Editing a minibinder against a Eubacteriales carrier domain

The target, a carrier domain-containing protein from Eubacteriales: MKDTSKIVLDIISNIVLKKKRKLVKPEAKLREDLGLDSIKMIAISAMLIESGIDVNSTDNNVDLSRIETIQDVIDIADEIVNKGK

The starting binder, 76 residues long: SSKELKAALLEMLEEFIDELESSDESEPRREMAQTFKDFYDFVEGRDRSEYTLEVVIELIRKEFEIAMERFRKENQ

Structure prediction before any mutation:
């Protein structure tokens, strides 16, 4: 089993501006707090796929409109990991 | 191959950046161009699987199309 919270937080920490890394916590808002845009969200998706969390699989039906916070990303990642069973 | 897909993605990003920078300067266009430049560095700096590159290529193309449509509407 993977620690999805740690995977997601590490990925997002590597993508955000260095000055904003202190803000990387589950409750942080991706756009408003961290300044992430849709292109940076694509970078996050790529890193999740490389970690074995395939957000692009047709079986996972990821709804990007529900994503506001890091916790939302963690919840999606947890769903994918649980379904991969 | 992953080398061929990486080169294709980098070329596509260069084309998108050039398109964004060739039109009227505006803050949203400059911000988008910078975001694509940062993504270029993200792609260039690491070897990635063919699957990852294929996914990214399609997602980036779609985002560029959405952004250009938005800019066209805002400039009417």
């Amino acid at each position: 089993m993977k620690d999805t919270s740690k995977i997601v937080l590490d990925i997002i920490s590597n993508i955000v501006l260095k000055k904003k890394r202190k803000l990387v916590k589950p409750e942080a808002k991706l756009r408003e707090d961290l300044g992430l845009d849709s292109i940076k969200m694509i970078a996050i998706s790529a890193m999740l796929i490389e970690s074995g969390i395939d957000v692009n699989s047709t079986d996972n039906n990821v709804d990007l409109s529900r994503i506001e916070t890091i916790q939302d990303v963690i919840d999606i990642a947890d769903e994918i990991v649980n379904k991969g069973k | 191959s992953s080398k061929e897909l990486k080169a294709a993605l980098l070329e596509m990003l260069e084309e998108f950046i050039d398109e964004l920078e060739s039109s009227d300067e505006s803050e949203p266009r400059r911000e988008m161009a910078q975001t694509f430049k940062d993504f270029y560095d993200f792609v260039e700096g690491r070897d990635r699987s063919e699957y990852t590159l294929e996914v990214v290529i399609e997602l980036i193309r779609k985002e560029f199309e959405i952004a250009m449509e938005r800019f066209r509407k805002e400039n009417q």

The site centered on a target helix running from Ser38 to Glu50. Its nonpolar residues Ile39, Ile42, Ala43, Ala46, Met47 and Ile49 lay among the charged Lys40 and Glu50, with Asp37, Asp54 and Asn56 in the flanking loops. The binder met this surface with its second and third helices and the loop between them.

Binding was never measured; every structure and outcome here was computed. Each candidate was built from, and compared with, the best design so far, called the template.

1. L59M was predicted to leave the stability of the complex about the same. Leu59, on the binder's third helix, packed against target Ile42. The longer, more flexible methionine kept that contact and also reached target Ser45, but the extra reach brought no clear benefit, and the template stayed as it was.

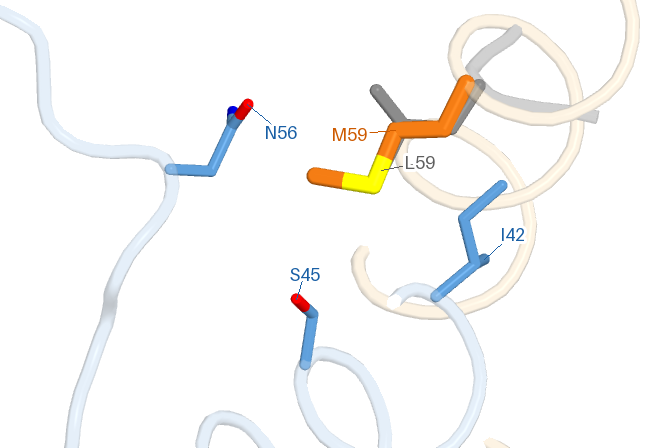
L59M beside target Ile42, Ser45 and Asn56, with the old side chain in gray, the new one in orange and the target's residues in blue. Dashes in these pictures mark polar contacts in a single prediction; the text goes by what most predictions agree on, which may be fewer bonds.

2. F42L was predicted to destabilize the complex. From the binder's second helix, the ring of Phe42 lay against target Ala43, Ala46 and Met47, whereas leucine only grazed Ala43. Alanines leave shallow room on a helix surface, and a broad ring probably covered it better than a smaller branched chain could. Phe42 was retained.

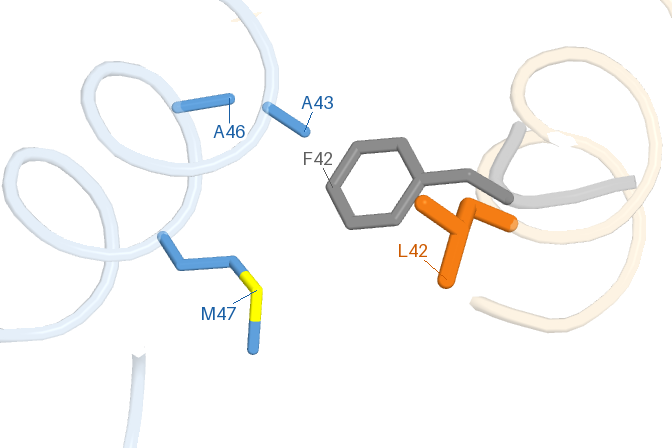
F42L with target Ala43, Ala46 and Met47.

3. With Y51F, the prediction was a strongly destabilized complex. Binder Tyr51, on the third helix, had packed against target Ile49 and Asp54 and formed a hydrogen bond to Asp54. The candidate could not be placed reliably on the target, so its contacts are unknown. Since phenylalanine lacks only the hydroxyl, the bond to Asp54 was probably an important anchor. Tyrosine stayed.

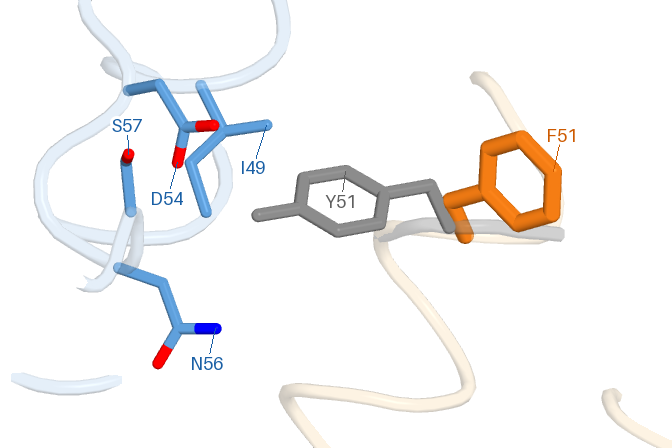
Y51F laid onto the template's pose, with target Ile49, Asp54, Asn56 and Ser57.

4. L59S made little difference to the predicted stability. Even the small, polar serine still touched target Ile42, although binder Glu63 lost its packing on that residue. Together with candidate 1, this suggested that binder position 59 was tolerant of both size and polarity. The edit was not kept.

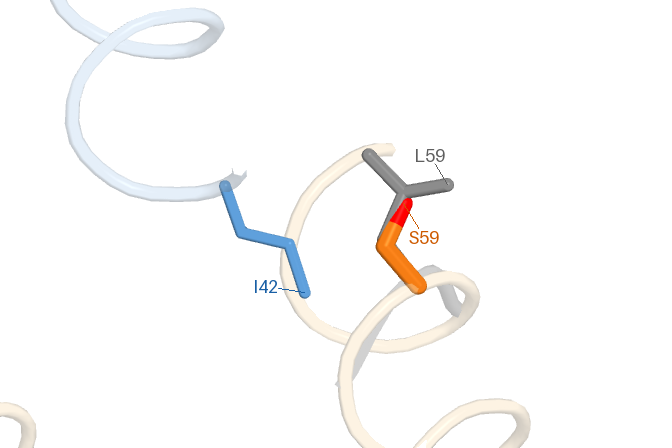
L59S next to target Ile42.

5. F36Y was also predicted to be about neutral. On the binder's second helix, tyrosine packed against target Ile39 as phenylalanine had, and its hydroxyl found no partner on the target. Elsewhere, binder Arg48 gained packing on target Glu50, while binder Glu63 lost it on target Ile42. The template was unchanged.

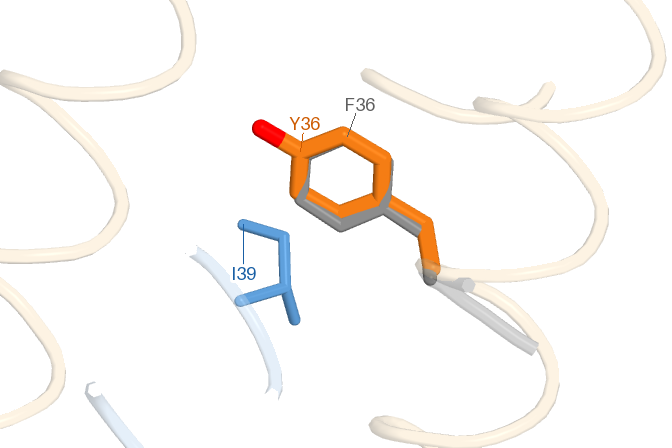
F36Y next to target Ile39.

6. D38A+F42N+L59A+E63Q was predicted to destabilize the complex severely, and no dependable binding pose emerged. In the template, binder Asp38 formed a salt bridge with target Lys40, while binder Glu63 hydrogen-bonded to target Ser38 and packed on Ser38, Ile39 and Ile42. The candidate removed both charges, shortened Leu59 and replaced the Phe42 ring with a small amide. Candidate 2 makes the loss of that ring a plausible contributor, but the blame cannot be divided. All four edits were discarded.

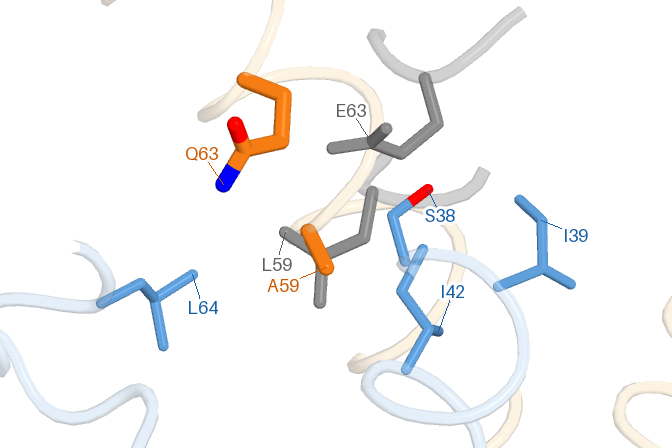
E63Q and L59A laid onto the template's pose, with target Ser38, Ile39, Ile42 and Leu64.

7. T35R was predicted to stabilize the complex. Thr35, on the binder's second helix, had hydrogen-bonded to target Asp37 and packed on Asp37 and Ile39. Arginine still packed on Asp37 and now formed a salt bridge with it. Pairing a positive side chain with this acidic loop residue apparently outweighed the packing on target Ile39 that was lost at binder positions 35, 60 and 63. This candidate became the template.

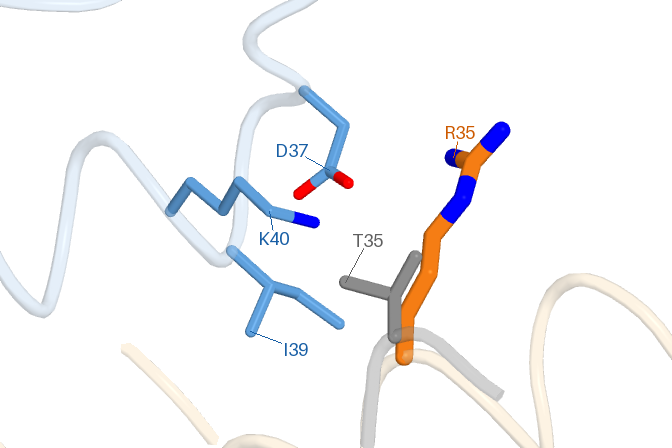
T35R with target Asp37, Ile39 and Lys40.

8. R48F, too, gave a complex predicted to be more stable. Arg48, in the binder's loop, had formed a salt bridge with target Glu50 in the starting design, but in the current template it hardly reached that residue. Phenylalanine packed against both Ala46 and Glu50 of the target, and neighboring binder Ser49 gained a hydrogen bond to Glu50. Binder Phe42 also exchanged its contact with target Ala46 for one with Ile15. A loosely engaged charge thus seems to have been worth less than a ring covering the helix surface. The edit was carried forward in the new template.

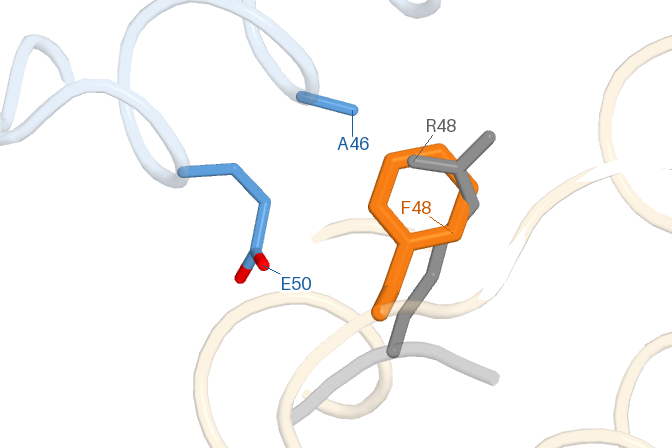
R48F with target Ala46 and Glu50.

9. For F39W+F48I+V56I+E63K, a large destabilization was predicted, and the binder's position on the target became uncertain. Binder Phe39 had sat against target Ile39, Ile42 and Ala43, where tryptophan may have been too bulky. The candidate also gave up the ring at position 48, enlarged Val56, which lightly touched target Ile42 and Ala46, and reversed the charge of Glu63, the partner of target Ser38. Any of these could have contributed, and none was kept.

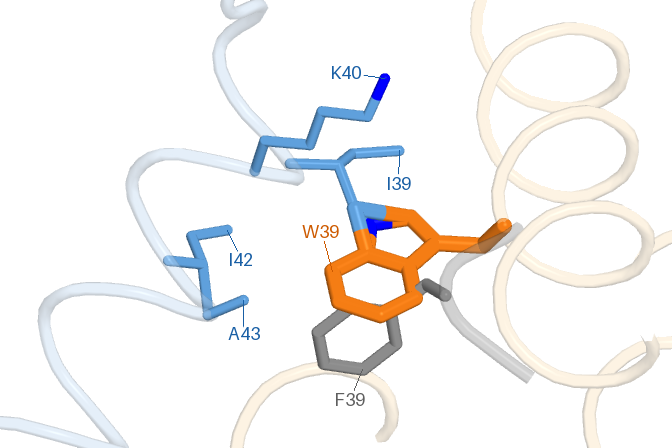
F39W among target Ile39, Lys40, Ile42 and Ala43.

10. I60M left the predicted stability essentially unchanged. Ile60, on the binder's third helix, packed on target Ile42, and methionine touched Ile39 as well. As in candidate 1, a longer nonpolar chain reached further without a clear reward, so isoleucine remained.

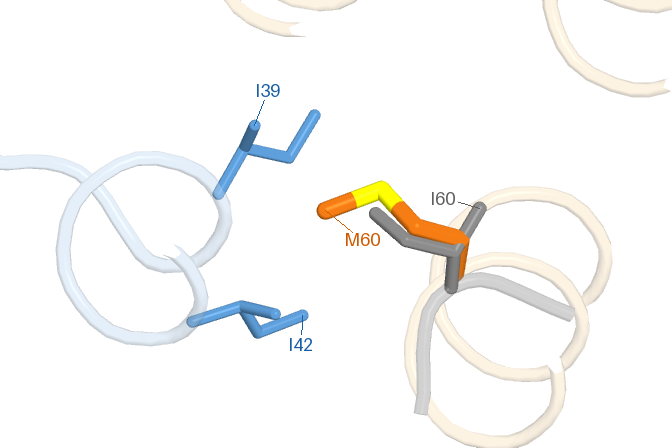
I60M with target Ile39 and Ile42.

11. F16M+D41Q+V55A+L59M was predicted neither to stabilize nor to destabilize the complex appreciably. Binder positions 16 and 41 had no lasting contact with the target before or after. On the third helix, shortening Val55 to alanine gave up target Ile49 but kept Asn56, while Met59 added Ser45 to its contact with Ile42. Binder Val56 gained packing on target Ala46 and binder Ile60 on Ile39, whereas binder Phe42 lost Ile15. The gains and losses may have balanced, and the template stood.

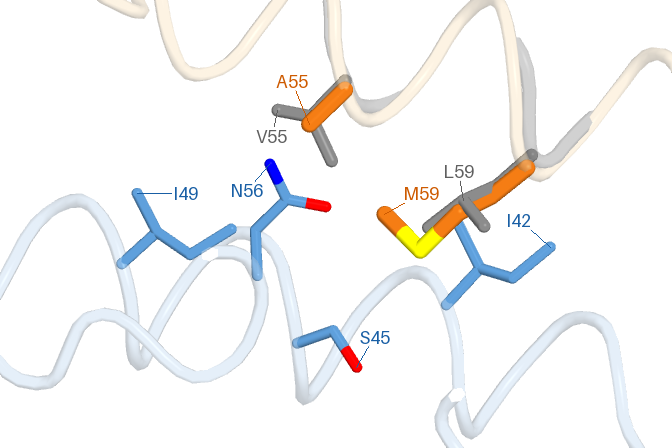
V55A and L59M with target Ile42, Ser45, Ile49 and Asn56.

12. D38E+F39G+F42V+F48M was predicted to make the complex less stable. The binder's rings at 39, 42 and 48 had covered much of the target helix, and their replacements only brushed it: Gly39 at target Ile39, Val42 at Ala43, and Met48 at Ala46 and Glu50. Binder Glu38 formed a salt bridge with target Lys40, which Asp38 had by then scarcely touched, but it also came close to the like charge of target Asp37. Binder Arg35 lost its salt bridge to that residue. Lost packing and charge repulsion are both likely causes, though neither was isolated. The candidate was dropped.

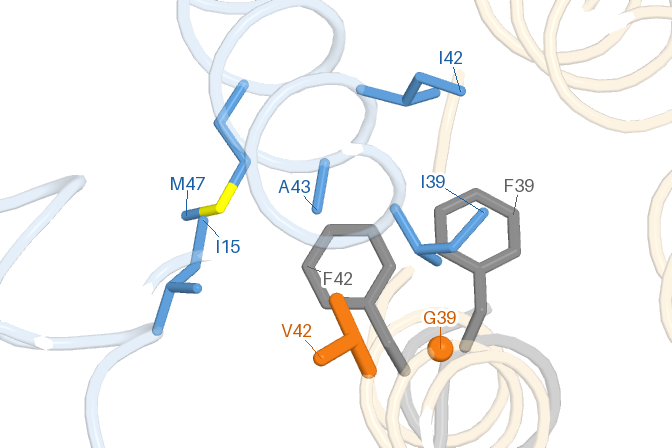
F42V and F39G with target Ile15, Ile39, Ile42, Ala43 and Met47.

13. E19Q had no appreciable effect on the predicted stability. Neither glutamate nor glutamine at this position on the binder's first helix made steady contact with the target, so removing the charge had little to act on. The template kept Glu19.

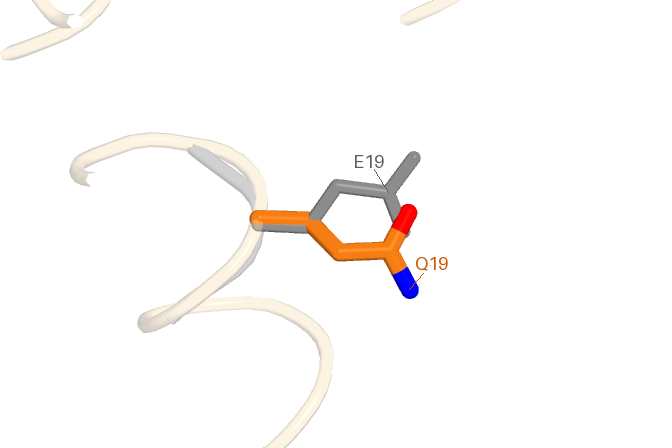
E19Q, with no target residue near enough to be drawn.

14. L59M, now tried alone on the template carrying Arg35 and Phe48, was again predicted to be roughly neutral. This time methionine packed only on target Ile42, just as leucine did, and binder Phe42 lost its contact with target Ile15. The edit was not adopted here.

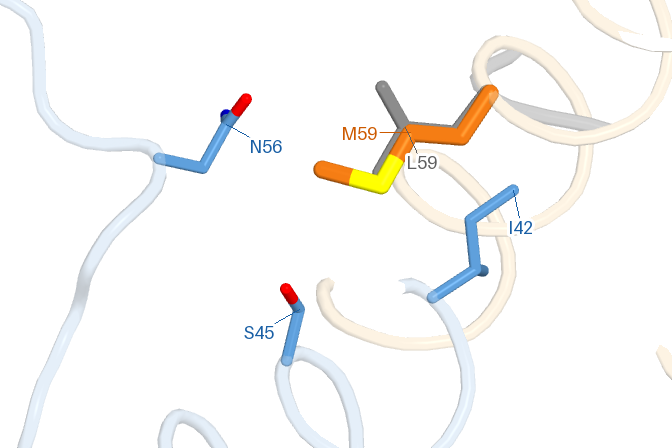
L59M with target Ile42, Ser45 and Asn56.

15. K3P+L20I+V55A+L59M was predicted to stabilize the complex. Binder Ala55 kept target Asn56 and released Ile49, and binder Met59 packed on target Ile42 and Ser45. Binder Val56 gained target Ala46, while binder Ile60 moved from target Ile42 to Ile39. These changes closely resembled those of the neutral candidate 11, which shared V55A+L59M, so the contacts do not explain the gain. Positions 3 and 20, on the binder's first helix, had no steady target contact before or after; they might have acted through the binder's own fold, but no single edit can be credited. All four entered the template.

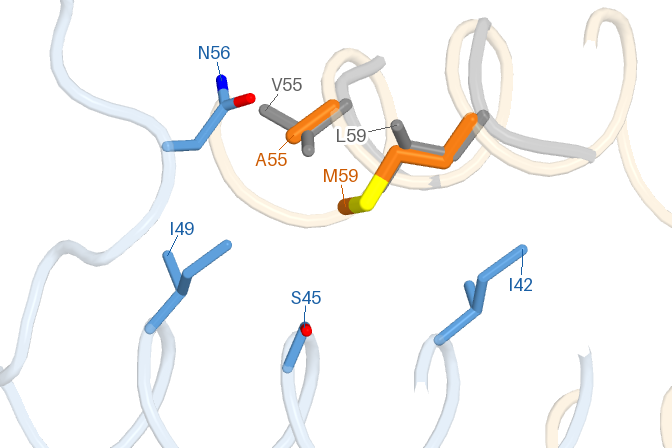
V55A and L59M beside target Ile42, Ser45, Ile49 and Asn56.

16. A less stable complex was predicted for M32K+R35E+F39L+M59F. Binder Glu35 put a negative charge near target Asp37, where arginine had formed a salt bridge. Binder Leu39 kept target Ile39 but lost the ring's contacts with Ile42 and Ala43. Binder Lys32, like the methionine before it, only skimmed the target, and binder Phe59 extended its packing to target Asn56. Binder Asp38 regained its salt bridge with target Lys40, but the additions did not compensate. The charge reversal and the smaller side chain at 39 are the likeliest causes, and the template was left as it was.

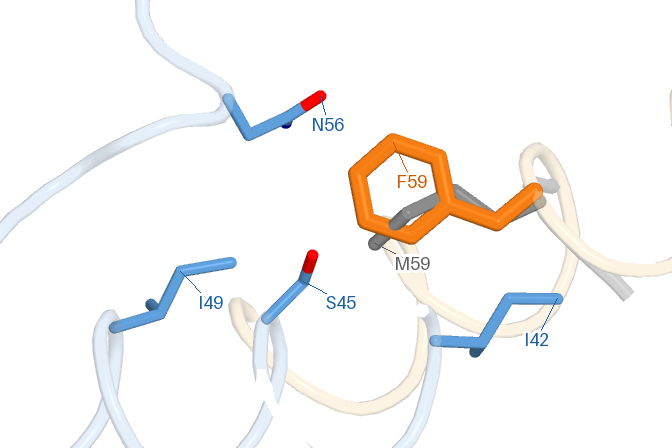
M59F with target Ile42, Ser45, Ile49 and Asn56.

The best design overall was candidate 15, which carried K3P+L20I+T35R+R48F+V55A+L59M. Its modelled interface was confident, and the complex was predicted to be far more stable than the starting one.

The final sequence: SSPELKAALLEMLEEFIDEIESSDESEPRREMAQRFKDFYDFVEGRDFSEYTLEAVIEMIRKEFEIAMERFRKENQ

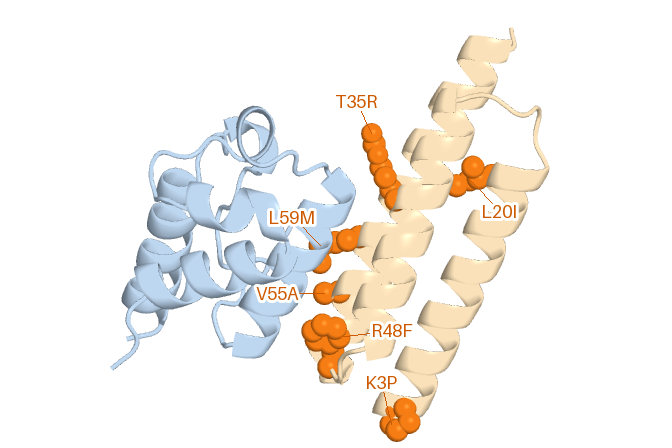
The whole final complex, with the target in pale blue, the binder in pale orange and the side chains that differ from the start as orange spheres.

For this target, the predictions favor a binder that covers the nonpolar face of the helix with aromatic rings and makes polar contacts at either end. Binder Phe42 lay over target Ala43 and Met47, and binder Phe48 over Ala46, Met47 and Glu50; single edits supported a ring at both positions. Binder Phe39 covered target Ile39, Ile42 and Ala43, and every candidate that replaced it fared worse, though always with other edits present.

At one end, the predictions favor a positive side chain, binder Arg35, facing target Asp37. At the other, they favor binder Tyr51 with its hydroxyl available to target Asp54. Binder Ser49 and Thr52 also hydrogen-bonded to target Glu50, and binder Glu63 to target Ser38, although none was tested alone. Binder position 59 was tolerant, positions 36 and 60 accepted similar side chains, and longer reach there did not help by itself. The changes to avoid, by these predictions, are removing the Tyr51 hydroxyl, shrinking the central rings and, less certainly, placing acidic side chains close to target Asp37.